# Nanobody edits on the helical face of a WXG100 protein

A valine lies on a helix of the target, its greasy side chain flanked by a lysine one turn before and a glutamate one turn after. It belongs to the site explored here on a WXG100 family type VII secretion target from Ilumatobacter. All structures and binding effects described below are computed, and none has been checked by experiment.

Target sequence: MSGTHAVTPDELASLGGTLKAQIEAVNTIITSVDNPLGSIAWTGPAKEKFTQEWSGNFKSALVKLNEAFEVAGTDCERRAEGARIALG

Starting nanobody, numbered sequentially along the chain: EVQLVESGGGLVQPGGSLRLSCAASGRTSLLKDMAWFRQAPGQEREFVAGIRLSDGSTLYADSVRGRFTNSRDNSKNTLYLQMNSLRAEDTAVYYCAADIVSGPPIGTGDIFYYYWGQGTLVTVSS

Computed backbone of the complex, before any changes:
Amino acid sequence: MSGTHAVTPDELASLGGTLKAQIEAVNTIITSVDNPLGSIAWTGPAKEKFTQEWSGNFKSALVKLNEAFEVAGTDCERRAEGARIALG
Amino acid sequence: EVQLVESGGGLVQPGGSLRLSCAASGRTSLLKDMAWFRQAPGQEREFVAGIRLSDGSTLYADSVRGRFTNSRDNSKNTLYLQMNSLRAEDTAVYYCAADIVSGPPIGTGDIFYYYWGQGTLVTVSS
């Protein structure tokens, strides 16, 4: 790390792509719960409580994580393009 | 962040038509499904129409099939609901909703949609 060369534009773009690729992994986590929750024959107060905690807490956190991945990945791509323009 | 803003609500006579718009802004590349819901006074929010953004496929509640048409303009990130042959029972606040995941089929429960607009009122009255 110390004393290494500056990151290249291609390395920044690759990191950006890797960050954005995490979005689909997180989406898979979300669907793995959303899909059964929408299809199983489960009713009553325990189901309502679980659904509220899932949708209000867990899914909300996962959506926010994906927003962060999108922001960070886009920033990496923008920085890579800027470095290419500067021939750096 | 995704923001959804509805417009186009108003007062219309039975048998009339109205077109609702939902403008999406922000991180819209994350969105997979969008939908319209409605809520009449004293009623639970109910699904009206949904659209899958990847292929444009649509799903309609039975109460609106044949009268309402869901469509979109991806270049403007805008979802439309064309409402024809309006009835008094269609009076409600209409909400635009969106989510970052898709499952087969398009989700009809409000719990499956993370992002919500503020709503636009449609009143069908003589």

That valine is the target's Val63, and the binder's CDR3 covers it with Ile100, Tyr114 and Tyr115. Val101 and Phe112 of the same loop lie along the target helix that runs through Asn27 and Gly38. Salt bridges join binder Arg27, Lys32 and Asp99 to target Glu70, Glu24 and Lys59, respectively. Each candidate is made from the best design so far, the reference, and compared with it.

## Candidate 1: G103L

With G103L in CDR3, predicted binding is much stronger. The glycine only grazes the target's Asn35, whereas leucine rests against Asp34. The added side chain probably buries helix surface that glycine leaves open, and this candidate becomes the reference.

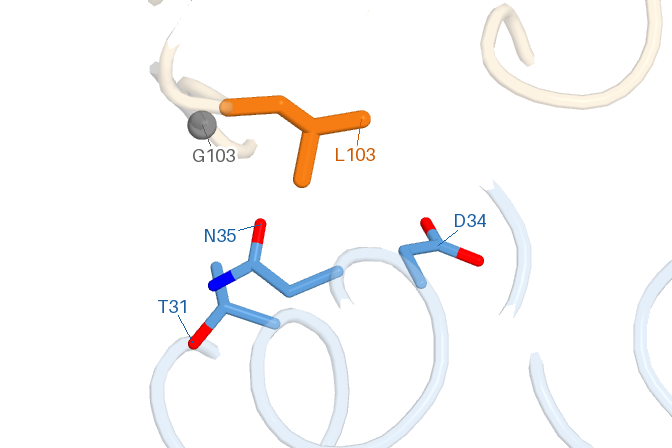
G103L beside Thr31, Asp34 and Asn35, with the old side chain gray, the new one orange and target residues blue. These views use one predicted model apiece and draw its polar contacts as dashes; the text goes by what most predictions agree on, which may be fewer bonds.

## Candidate 2: S29D

S29D, in CDR1, underperforms in silico. Serine hydrogen-bonds to the target's Glu70, while aspartate brings a negative charge up to that carboxylate. Repulsion likely outweighs the extra packing that binder Arg27 gains on Glu70.

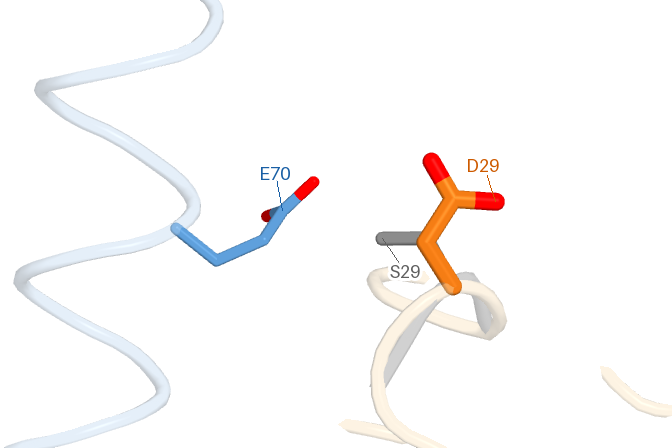
S29D with the target's Glu70.

## Candidate 3: V101S

V101S makes a far poorer predicted binder. Valine nestles against the target's Asn27, Ile30 and Thr31, and with serine the complex cannot be modeled reliably. A small hydroxyl side chain presumably cannot replace that nonpolar cover.

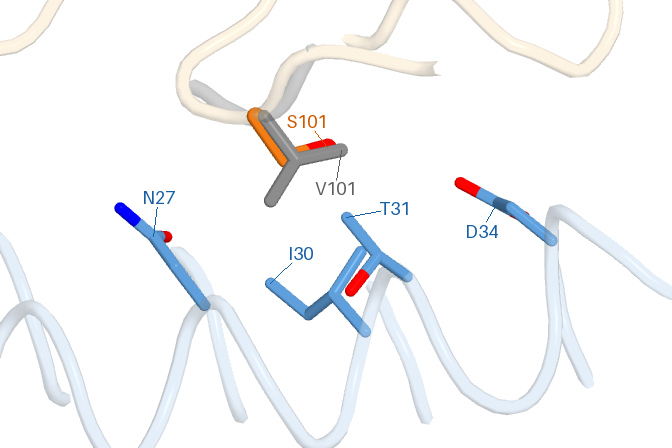
V101S among the target's Asn27, Ile30, Thr31 and Asp34.

## Candidate 4: I100F

Predicted affinity falls sharply with I100F. Isoleucine sits among the target's Ile30, Val63 and Asn66, with its backbone hydrogen-bonded to Asn27. The phenylalanine variant has no trustworthy placement, which suggests that a rigid ring fits this space badly.

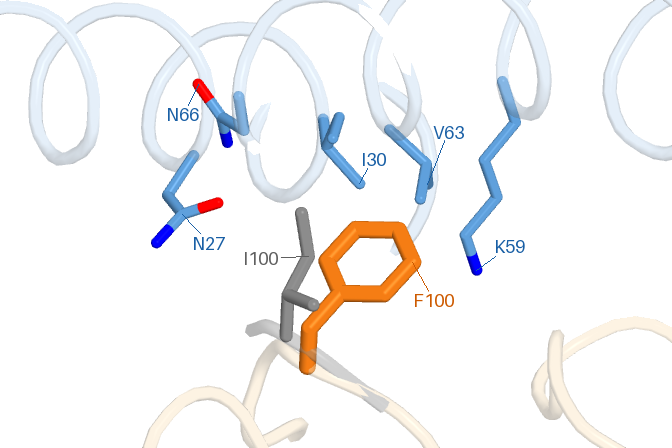
I100F with the target's Asn27, Ile30, Lys59, Val63 and Asn66.

## Candidate 5: R27Y and Y115H

Together, R27Y and Y115H are computed to be unfavorable. Tyr27 gives up arginine's salt bridge to target Glu70, keeps Val71 and adds packing on Glu67. His115 only brushes Val63 and Glu67, where tyrosine had packing and a hydrogen bond, respectively. Either edit could be responsible.

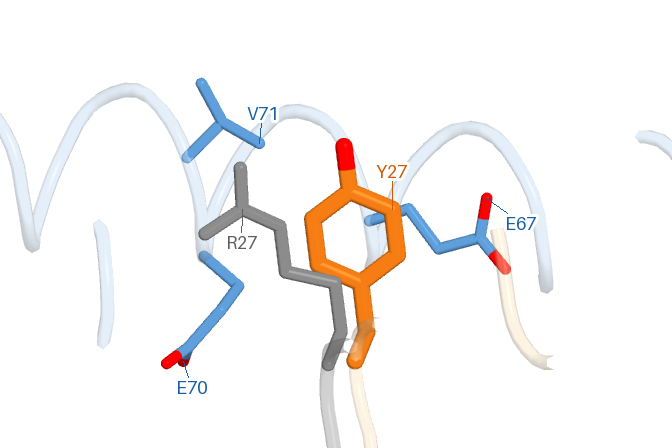
R27Y near the target's Glu67, Glu70 and Val71.

## Candidate 6: Y114W and Y115W

The pair Y114W and Y115W underperforms badly in silico. Both tyrosines lean on the target's Val63, with Tyr114 hydrogen-bonding to Ser60 and Tyr115 to Glu67. The tryptophans yield no dependable complex. Extra bulk or missing hydroxyls, at either position, may be the cause.

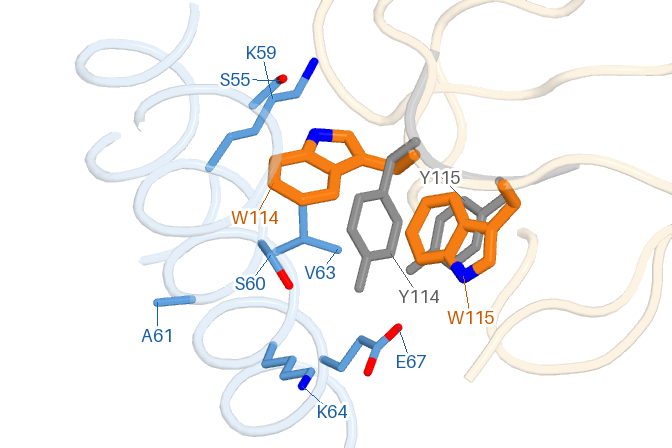
Y114W and Y115W, laid onto the earlier design's pose, near the target's Ser60, Val63, Lys64 and Glu67.

## Candidate 7: Y114V

Y114V weakens predicted binding. Valine packs against the target's Lys59 and Val63 but loses the tyrosine's hydrogen bond and packing at Ser60, and binder Ile100 slips off Asn66. Nonpolar contact alone seems a poor substitute for tyrosine's reach and hydroxyl.

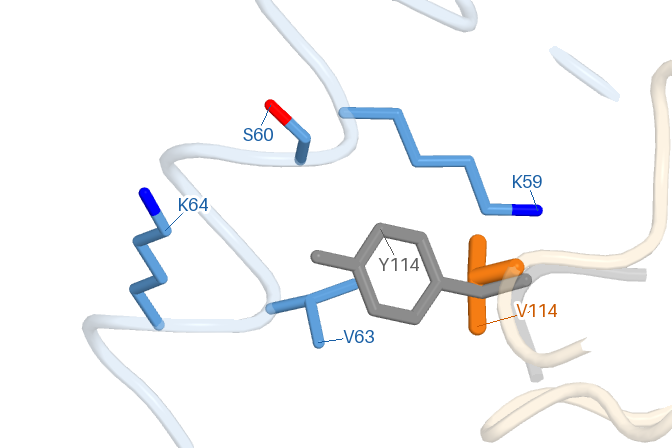
Y114V with the target's Lys59, Ser60, Val63 and Lys64.

## Candidate 8: S29N

S29N leaves predicted affinity about where it was. Asparagine preserves the hydrogen bond to target Glu70 and adds some packing there. It is close to aspartate in shape but neutral, which points to charge as the trouble with S29D. Serine stays.

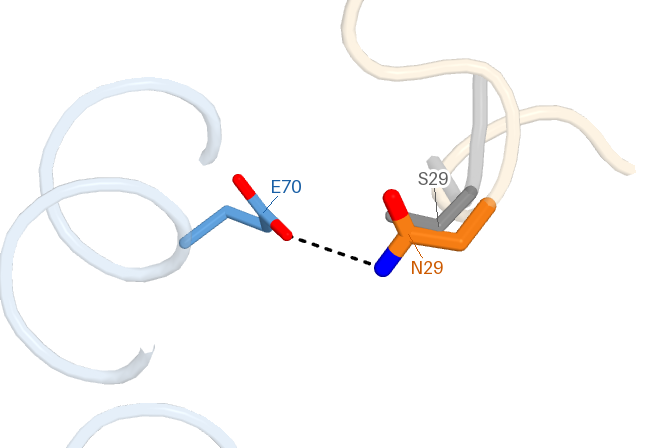
S29N with the target's Glu70.

## Candidate 9: S29K

S29K is also computed to be roughly neutral, and is not kept. Lysine might pair with the target's Glu70, yet it settles into no lasting contact. Serine's hydrogen bond is apparently dispensable.

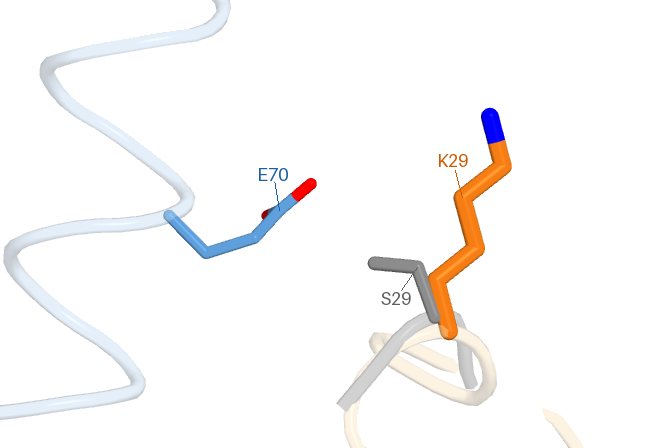
S29K with the target's Glu70.

## Candidate 10: L103I

With L103I, predicted binding is essentially unchanged. Isoleucine lies on the target's Asp34, as leucine does, and also reaches Asn35. Either branched hydrocarbon seems to cover this patch adequately, and the reference retains leucine.

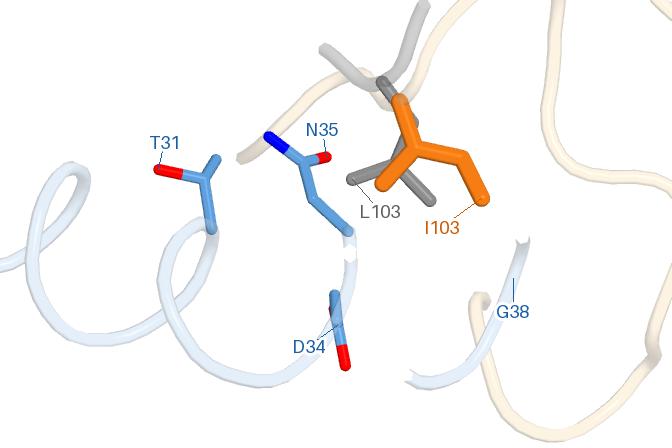
L103I beside the target's Thr31, Asp34, Asn35 and Gly38.

## Candidate 11: V101K and Y115W

Combining V101K with Y115W gives a much poorer predicted binder, with no reliable docking arrangement. A charged chain replaces the valine against target Ile30, and a larger ring replaces the tyrosine that bonds to Glu67. Both are plausible liabilities, but their effects cannot be separated.

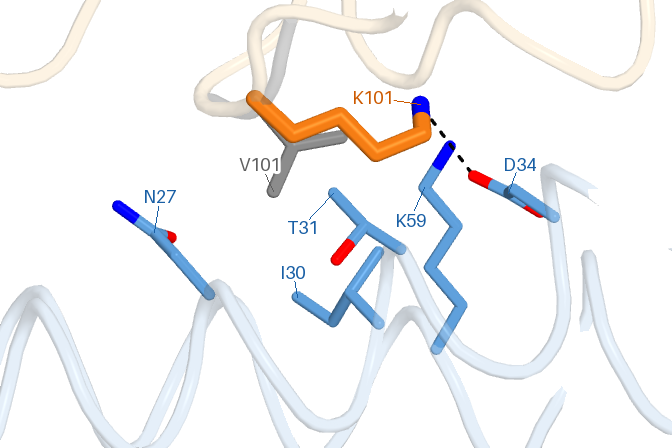
V101K with the target's Asn27, Ile30, Thr31, Asp34 and Lys59.

## Candidate 12: S29A and P104Q

The candidate carrying S29A and P104Q outperforms the reference in silico. Alanine loses the hydrogen bond to target Glu70 and hardly meets it. In CDR3, proline only skims target Asn35, while glutamine makes a backbone hydrogen bond to it. Removing proline frees a backbone NH and may let the loop adjust, though neither edit is tried alone. Both carry forward.

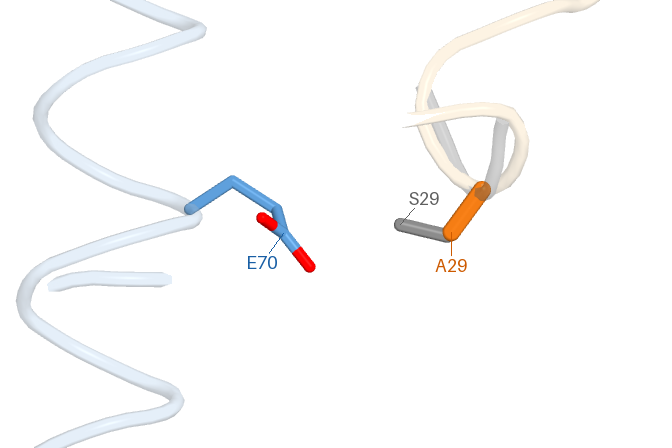
S29A with the target's Glu70.

## Candidate 13: Q104T and Y115K

Predicted affinity is far lower with Q104T and Y115K. Thr104 loses the backbone bond to target Asn35, Lys115 holds neither Val63 nor Glu67, and neighboring binder Tyr114 lets go of Ser60. The interface loosens in separate places, so the cost cannot be assigned to one edit.

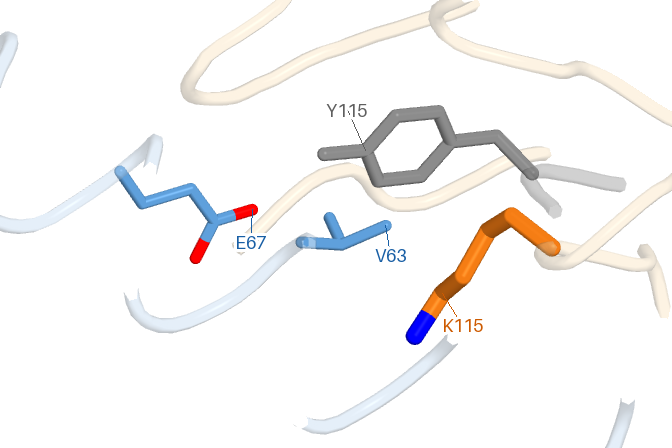
Y115K near the target's Val63 and Glu67.

## Candidate 14: R27H

R27H makes no appreciable difference in silico. Histidine packs on the target's Glu67, giving up both the Glu70 salt bridge and contact with Val71. The salt bridge may be worth little, as is common for ion pairs exposed to water. Arginine remains in the reference.

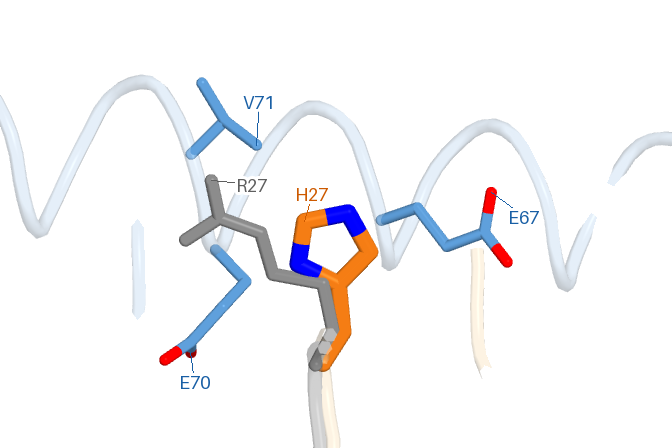
R27H near the target's Glu67, Glu70 and Val71.

## Candidate 15: R27L

R27L raises predicted affinity and becomes the reference. Leucine also forgoes the salt bridge to target Glu70, but lies against both Glu67 and Val71. A hydrocarbon plausibly suits the valine and the glutamate's aliphatic stem. Tyrosine reaches the same residues in candidate 5, although the accompanying Y115H obscures its effect.

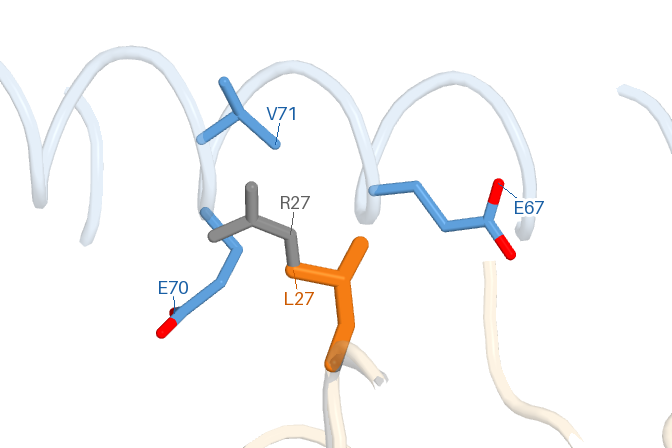
R27L near the target's Glu67, Glu70 and Val71.

## Candidate 16: I100L and F112W

Predicted binding is weaker with I100L and F112W. Leu100 keeps its backbone bond to target Asn27 and its contact with Val63, but leaves Ile30 and Asn66. Trp112 covers Asp34, Leu37 and Gly38 as phenylalanine does, without the backbone bond to Lys59. Binder Ile111 and Tyr115 also lose Leu37 and Val63, respectively, suggesting that one or both edits disturb how CDR3 sits.

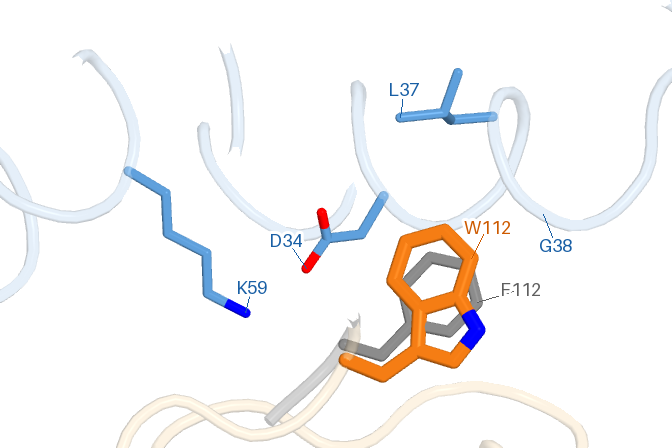
F112W with the target's Asp34, Leu37, Gly38 and Lys59.

## Candidate 17: Q104E

Q104E is about as good a predicted binder as the reference, which stands. The hydrogen bond to target Asn35 survives, consistent with its involving the backbone, although binder Ile111 loses contact with Leu37.

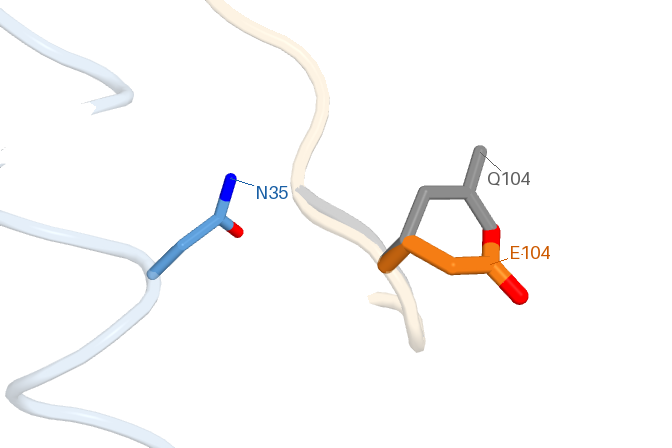
Q104E with the target's Asn35.

## Candidate 18: F112G

F112G is computed to be unfavorable. Without the ring, packing on the target's Asp34, Leu37 and Gly38 disappears, and the backbone bond to Lys59 fades to a glancing contact. Binder Ile111 trades Leu37 for Ser55. The ring probably matters because it fills the open surface over Gly38.

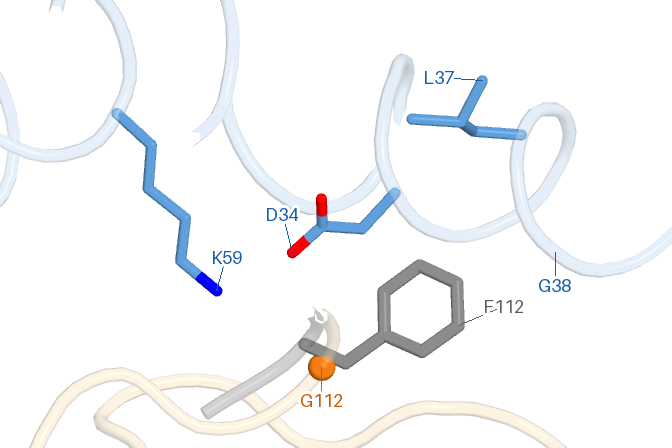
F112G with the target's Asp34, Leu37, Gly38 and Lys59.

## The final design and what the target asks for

The best design is candidate 15, which carries R27L, S29A, G103L and P104Q. Its interface is modeled with confidence, and its predicted binding is far stronger than that of the starting nanobody.

Final sequence: EVQLVESGGGLVQPGGSLRLSCAASGLTALLKDMAWFRQAPGQEREFVAGIRLSDGSTLYADSVRGRFTNSRDNSKNTLYLQMNSLRAEDTAVYYCAADIVSLQPIGTGDIFYYYWGQGTLVTVSS

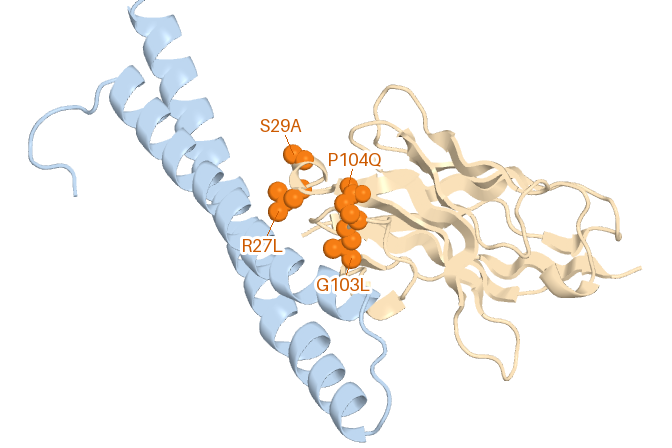
The final complex, with the target pale blue, the binder pale orange and side chains that differ from the start as orange spheres.

The predictions favor a closely fitted, largely nonpolar CDR3. Binder Ile100 and Val101 supply compact branched side chains around target Ile30, and Phe112 lays a ring over Leu37 and Gly38. Tyr114 and Tyr115 cover Val63 while hydrogen-bonding to Ser60 and Glu67, although the case for Tyr115 rests on paired edits. The salt bridges from binder Lys32 and Asp99 persist but are never probed.

Around this core, the models prefer leucine or isoleucine at binder position 103, against target Asp34, and leucine at 27, against Glu67 and Val71. Glutamine and glutamate serve equally at 104, each with a backbone bond to Asn35. Position 29 is tolerant, apart from aspartate's negative charge beside Glu70.

The predictions also argue against phenylalanine at 100, serine at 101, and trimming the aromatic side chains at 112 or 114. Lysine placed near the target's glutamates brings no computed gain, whereas the clearest single-edit gains come from nonpolar side chains laid against the helices.